Nanobody substitutions against an Algoriphagus response regulator receiver domain-containing protein

Target: MKIKLLIIDDDKVSLLIAEKFLIVSGIKKIVQEILIFNKPIDALKLLFAAEDNDEMCQLWILLDINMPKISGWDFLNRVESVDLKKDVKVIMLTSSISEEDKNRAASYNSVYGYISKPLDMDKCNEIKQIILNSENGI

Starting nanobody, numbered sequentially along the chain: DVQLQESGGGLVQAGGSLRLSCAASGSVDSFFAMGWWRQAPGKEREFVARIFVGGRTDLADSVKGRFTISIDSAENTLALQMNRLKPEDTAVYYCFAQLGSGYWGQGTQVTVSS

The predicted pose of the binder on its target:
């Protein structure tokens, strides 16, 4: 089974830091591809592209909440408003530590984790654990 | 550090029911998710059921309609109600909690005789 990891954050520095920590953590032993998006609309375009039957894969998304124009919440609402015919799972990766945001994230069917920025090696290991412990990690 | 302790396992005939419980040392309402995984002899550990903070649930296809997962905030426990048990449900059942890192219990044996 193929796993692609998408990282979506409007802050380019946050994207580079996250990618670097995740690669150093050995996440490429679990995921085959890491894609970074500083504009959520570009990730949506990829998710909503017509099915091309190129492979069966699981998509994992590390998603920031506070982004201009399309927030992490707007992103989740769009993803869950349609049947994507794709296995899409989300981990929130966000500066928000509020219990309200954590509870809201947990109400989305696609969300499997909530991790506060900044990333460190322990949080990267937590991300790997969430991915490996999903039923469909195969 | 979170401690998890399962109880309620045992021997039951096919078609029967069991209720598993998991006691947690921390508040069950503070975890992002809690759940049950199982491992049969010679097989890999597999997902059974998960409950997220706020009450959303996720169940493996093999147990949908037969198993129900719940949190009892007053008793500070996670429960798994297992109905219409089949011999293939025989396994060690592990409680799991997600709070930053993942935490596992020691497991409780469930044996379903035909």
């Amino acid at each position: 089974m193929k796993i692609k990891l998408l990282i979506i954050d409007d802050d380019k520095v946050s994207l580079l830091i996250a990618e670097k920590f995740l690669i150093v953590s050995g996440i490429k032993k679990i995921v085959q591809e890491i894609l970074i998006f500083n504009k959520p609309i570009d990730a949506l375009k990829l998710l909503f592209a017509a099915e091309d039957n190129d492979e069966m894969c699981q998509l994992w998304i590390l998603l920031d909440i506070n982004m201009p124009k399309i927030s992490g919440w707007d992103f989740l609402n769009r993803v869950e408003s349609v049947d994507l015919k794709k296995d899409v799972k989300v981990i929130m990766l966000t500066s928000s530590i509020s219990e309200e945001d954590k509870n809201r994230a947990a109400s989305y069917n696609s969300v499997y984790g909530y991790i506060s920025k900044p990333l460190d090696m322990d949080k990267c290991n937590e991300i790997k654990q969430i991915i490996l412990n999903s039923e469909n990690g195969i | 550090d979170v401690q998890l302790q399962e109880s309620g396992g045992g021997l039951v005939q096919a078609g029967g029911s069991l209720r598993l419980s998991c006691a947690a040392s921390g508040s069950v309402d503070s975890f992002f998710a809690m759940g049950w995984w199982r491992q049969a002899p010679g097989k890999e550990r597999e997902f059974v059921a998960r409950i997220f903070v706020g009450g959303r649930t996720d169940l493996a296809d093999s147990v949908k309609g037969r198993f129900t997962i719940s949190i009892d905030s007053a008793e500070n426990t996670l429960a798994l109600q297992m109905n219409r048990l089949k011999p293939e449900d025989t396994a060690v059942y592990y409680c799991f909690a997600q709070l930053g890192s993942g935490y596992w219990g020691q497991g409780t044996q469930v044996t379903v005789s035909s």

All structures and binding changes here are computed predictions, not experimental observations.

1. F32V/G100I is predicted to impair binding severely. In the parent sequence, F32 of CDR1 lies against target K102, A106 and V111 through Y114, while G100 of CDR3 only grazes target E126. The model cannot place the variant reliably. Valine probably covers too little of the ring's patch, though isoleucine may also contribute.

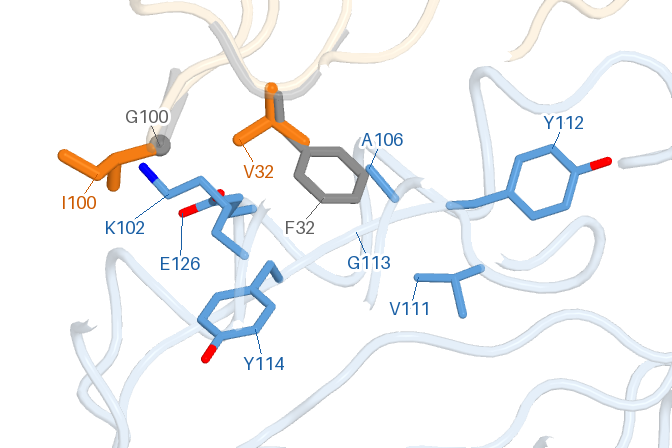
F32V/G100I overlaid on the parent pose near target K102, Y112 and E126, with old side chains gray, new ones orange and target residues blue. Only one of the repeated predictions is pictured each time, with dashes for its possible hydrogen bonds; a bond that most other predictions lack is treated as absent in the text.

2. V53P scores far below the parent sequence. V53 in CDR2 rests against target N103, and with proline no dependable complex emerges. Proline removes a backbone NH and restricts the chain, which may distort this loop.

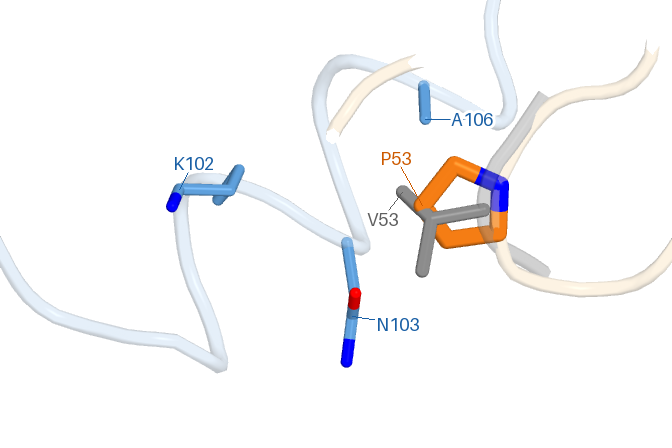
V53P beside target K102, N103 and A106.

3. With R56F/G100R, computed binding goes down sharply. R56 in CDR2 hydrogen-bonds to the backbone of target A106, Y108, N109 and V111, and leans on Y108 and N109. Phenylalanine cannot donate such bonds, a plausible reason the pose becomes uncertain, but the effect of arginine at CDR3 position 100 cannot be separated out.

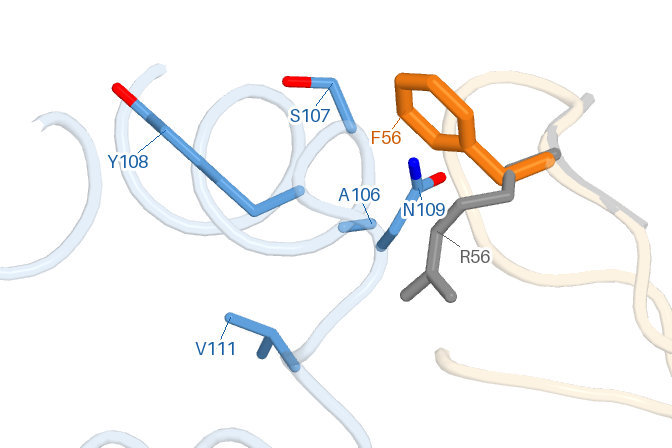
R56F overlaid on the parent pose, near target A106, Y108, N109 and V111.

4. F32D/R56G is much less likely to bind, by the model. The variant swaps the CDR1 ring for a small charged group and deletes the CDR2 side chain that bonds to the target backbone. No reliable pose remains, and either loss could be responsible.

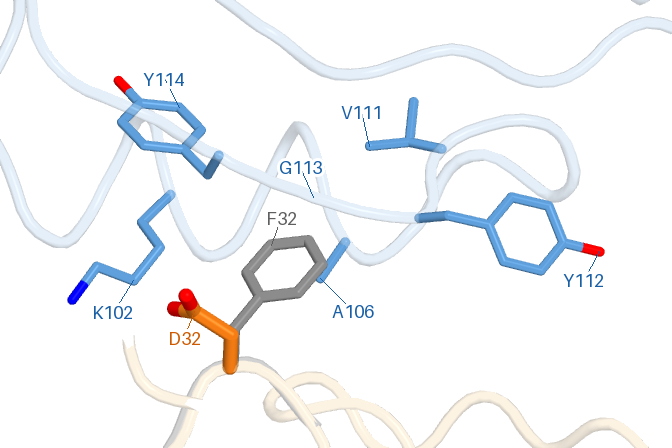
F32D overlaid on the parent pose, near target K102, A106, Y112 and Y114.

5. S30P/F52Y is expected to hurt binding. In CDR1, a glancing contact with target K102 gives way to proline resting on target E99. In CDR2, tyrosine meets target Y112 as phenylalanine does. These contacts do not explain the decline.

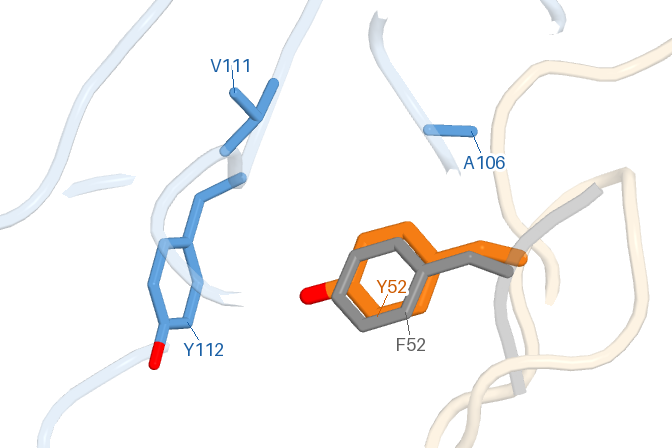
F52Y beside target A106, V111 and Y112.

6. G100P is predicted to improve binding. Where glycine hardly reaches target E126, proline sits against it. The added contact, and perhaps a stiffer CDR3, may account for the gain. P100 enters the parent sequence.

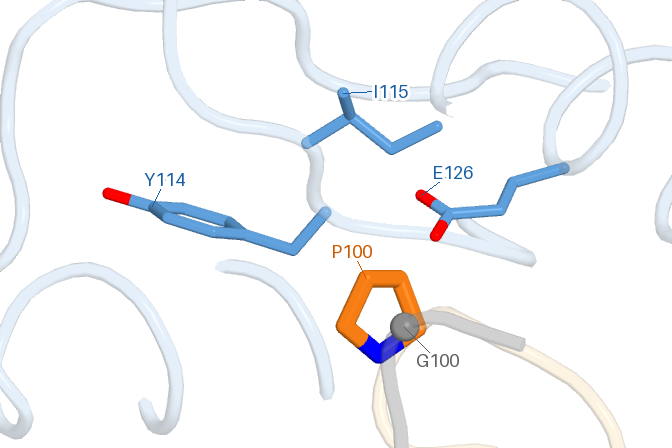
G100P beside target Y114, I115 and E126.

7. Computed binding goes up with D58E/G102Y. In CDR2, D58 only brushes target Y112, whereas the longer glutamate touches it and forms a hydrogen bond. In CDR3, G102 has no stable contact, but tyrosine lies along target Q129, I130 and N133. The nanobody framework also gains: W37 meets target E135 and N136, and R45 bonds to the backbone of target L132. Both substitutions are kept, though their separate shares are unknown.

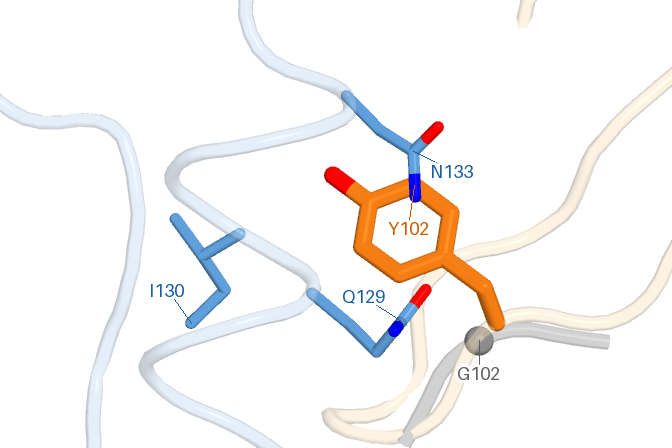
G102Y beside target Q129, I130 and N133.

8. F52Y/V53L scores well below the parent sequence. Leucine in CDR2 reaches target K102 as well as N103, but Y52 only skims target Y112, and nanobody R50 and E58 stop pressing against that ring too. The bulkier pair may ease CDR2 away from Y112.

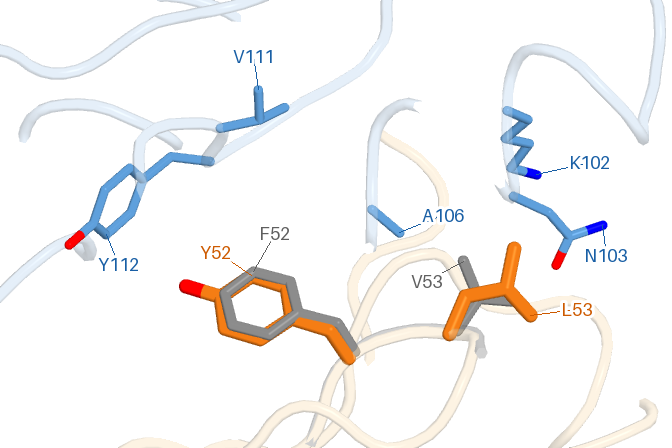
F52Y/V53L near target K102, N103, A106 and Y112.

9. F31L/Y102F is less likely to bind, by the model. In CDR1, L31 turns a faint contact with target K102 into a backbone hydrogen bond, while S30 loses its own. F102 keeps the tyrosine's contacts with target Q129, I130 and N133. Nanobody W37 leaves target N133 and E135 and, with F96 and W104, meets target I138. This rearrangement may be costly, but cannot be assigned to either substitution.

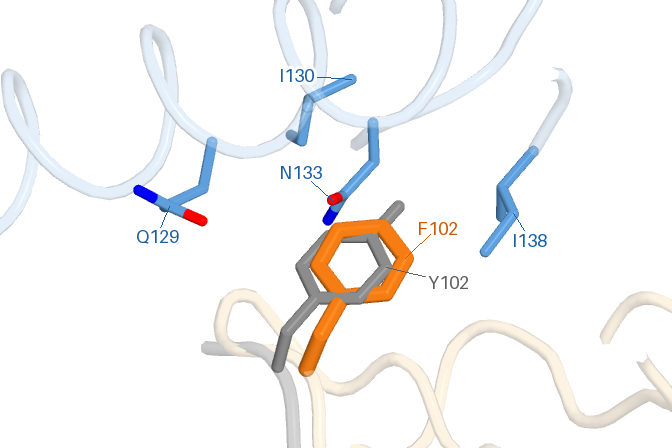
Y102F beside target Q129, I130, N133 and I138.

10. R56S/E58M is expected to hurt binding badly, and the model finds no trustworthy pose. Serine is probably too short to span the target backbone that R56 holds, and methionine cannot reproduce the hydrogen bond from E58 to target Y112. CDR2 thus gives up polar anchors at both positions.

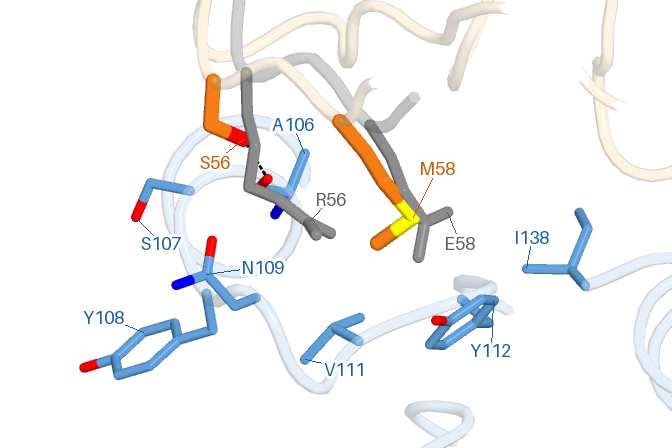
R56S/E58M near target A106, Y108, N109 and Y112.

11. For R50H/R56F, computed binding falls steeply and the pose is again uncertain. R50 in CDR2 lies against target Y112 and bonds to the backbone of target N133 and S134. Histidine is shorter and mostly neutral, while phenylalanine at 56 offers no side-chain donor. Both arginines appear suited to reaching exposed backbone carbonyls.

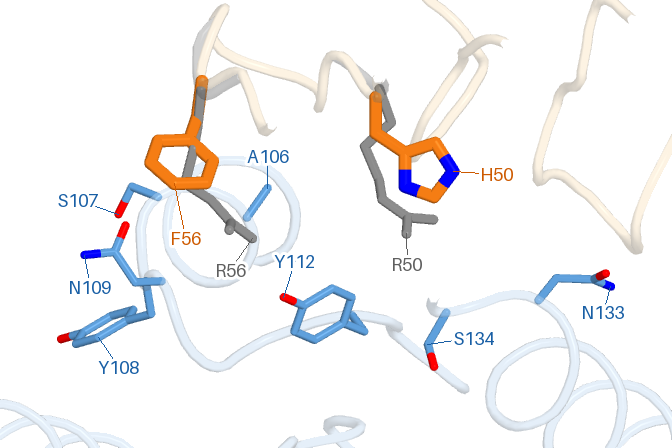
R50H/R56F overlaid on the parent pose, near target Y108, N109, Y112, N133 and S134.

12. E58D/Y102S is predicted to impair binding greatly. Aspartate falls short of bonding to target Y112, and serine only grazes target Q129 and N133. Nanobody Q98 gains contact with target I130, but W37 loses target E135 and R45 loses its bonds to target L132 and N133. Reach seems to matter at one or both positions.

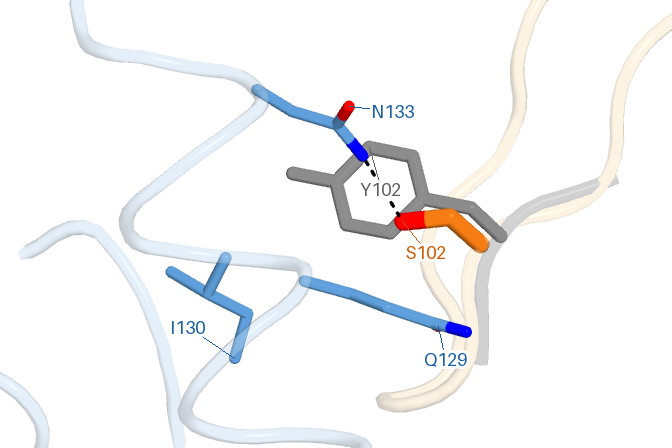
Y102S beside target Q129, I130 and N133.

13. F32Y/Y102G scores far below the parent sequence. Y32 preserves the CDR1 ring's contacts and adds a hydrogen bond to the backbone of target V111. G102 offers only a backbone bond to target Q129, and nanobody R45 again releases target L132 and N133. The missing CDR3 ring is the likelier cause, though F32Y is not tested alone.

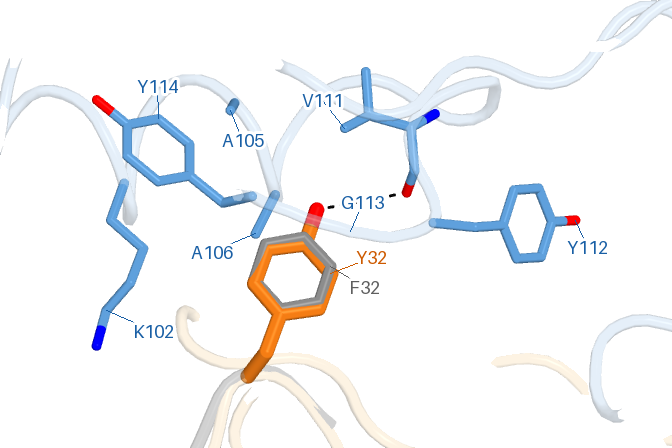
F32Y beside target K102, A106, V111, Y112 and Y114.

14. P100N/S101R is predicted to improve binding greatly. In CDR3, N100 has less contact with target E126 than proline, and R101 trades serine's hydrogen bond to E126 for a light touch on target Q129. Nanobody Y102 gains a backbone bond to Q129, while S30 loses its bond to target K102 and V53 loosens from target N103. CDR3 may settle more favorably, but the contacts do not explain so large a gain. Both substitutions join the parent sequence.

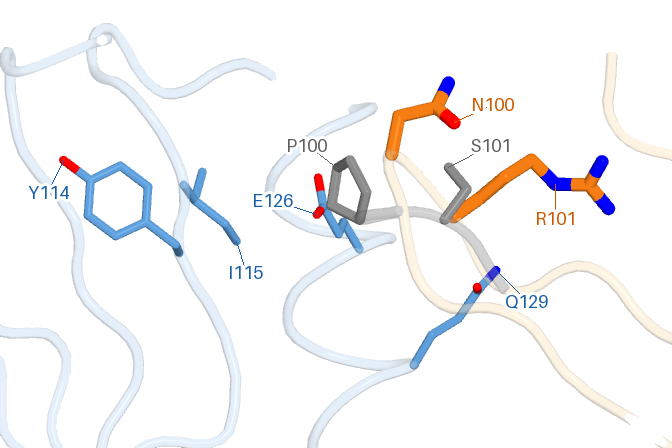
P100N/S101R near target Y114, I115, E126 and Q129.

15. Computed binding drops sharply with F52M/V53L. Methionine gives up the CDR2 ring's contact with target Y112 and merely brushes target A106 and V111, while leucine rests on target K102 and N103. Nanobody E46 gains target N136, but E58 approaches the similarly charged target E135. As in variant 8, leucine's extra contact accompanies a weaker hold on Y112.

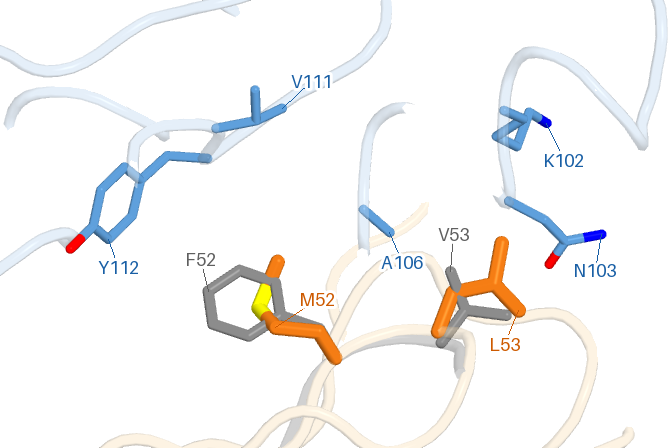
F52M/V53L near target K102, N103, A106 and Y112.

16. The model makes Q98N/Y102G much less likely to bind. Q98 in CDR3 hydrogen-bonds to the backbone of target Y112, but the shorter asparagine bonds to target E126 instead, as does the backbone of G102. The pose shifts, adding some CDR1 and CDR2 contacts while W37 loses target E135 and R45 loses target L132 and N133.

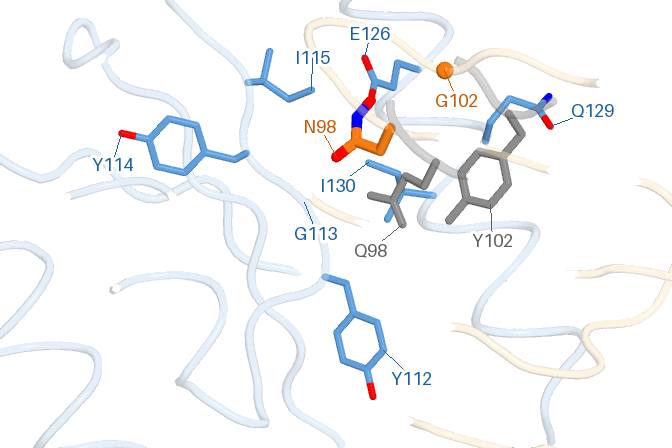
Q98N/Y102G near target Y112, E126, Q129 and I130.

17. Y102S is expected to hurt binding severely. Serine leaves target Q129, I130 and N133 and bonds to target E126 through both backbone and side chain. The pose shifts and the same W37 and R45 contacts vanish, despite gains in CDR1. This single substitution suggests that the ring at 102 helps hold the framework against the target, and that new hydrogen bonds do not replace it.

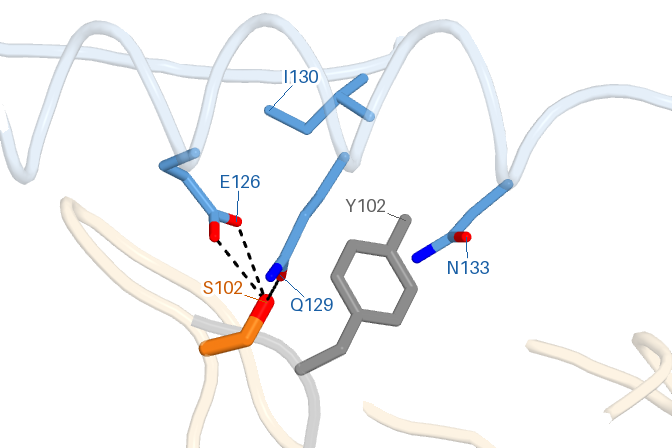
Y102S near target E126, Q129, I130 and N133.

The best design is variant 14, which carries D58E/G100N/S101R/G102Y relative to the start. It has a confidently modelled interface and is predicted to bind far better than the starting nanobody.

Final sequence: DVQLQESGGGLVQAGGSLRLSCAASGSVDSFFAMGWWRQAPGKEREFVARIFVGGRTELADSVKGRFTISIDSAENTLALQMNRLKPEDTAVYYCFAQLNRYYWGQGTQVTVSS

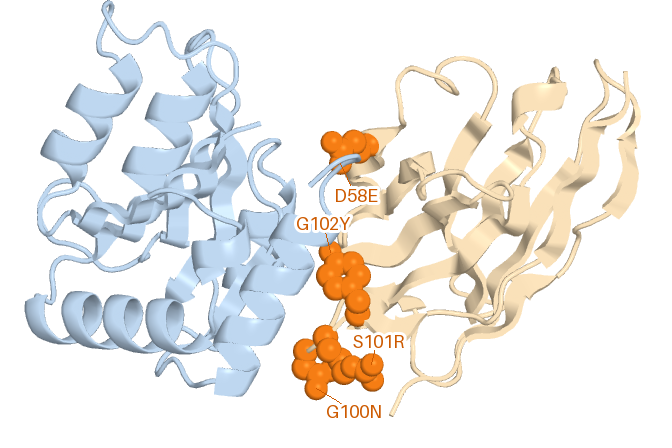
The final complex, with the target pale blue, the nanobody pale orange and side chains that differ from the start as orange spheres.

The predictions favor a binder that surrounds target Y112 and covers the helix bearing Q129, I130 and N133. That helix calls for an aromatic ring at nanobody position 102, with tyrosine the best supported. Framework W37, R45, F47 and W104 extend the interface over target L132 to N136. Around Y112, the favored nanobody residues are phenylalanine at 32 and 52, glutamate at 58 and glutamine at 98. Arginines at 50 and 56 supply long hydrogen-bond donors for the target backbone. Most of these preferences rest on paired substitutions, as does the benefit of N100 with R101.

The model disfavors small side chains at 102 and proline at 53. Variants that replace R56, remove the ring at 32, shorten 58 or 98, or combine leucine at 53 with a change at 52 also fare poorly. An extra hydrogen bond or contact is not expected to help if it costs the hold on target Y112 or the framework contacts near target N133.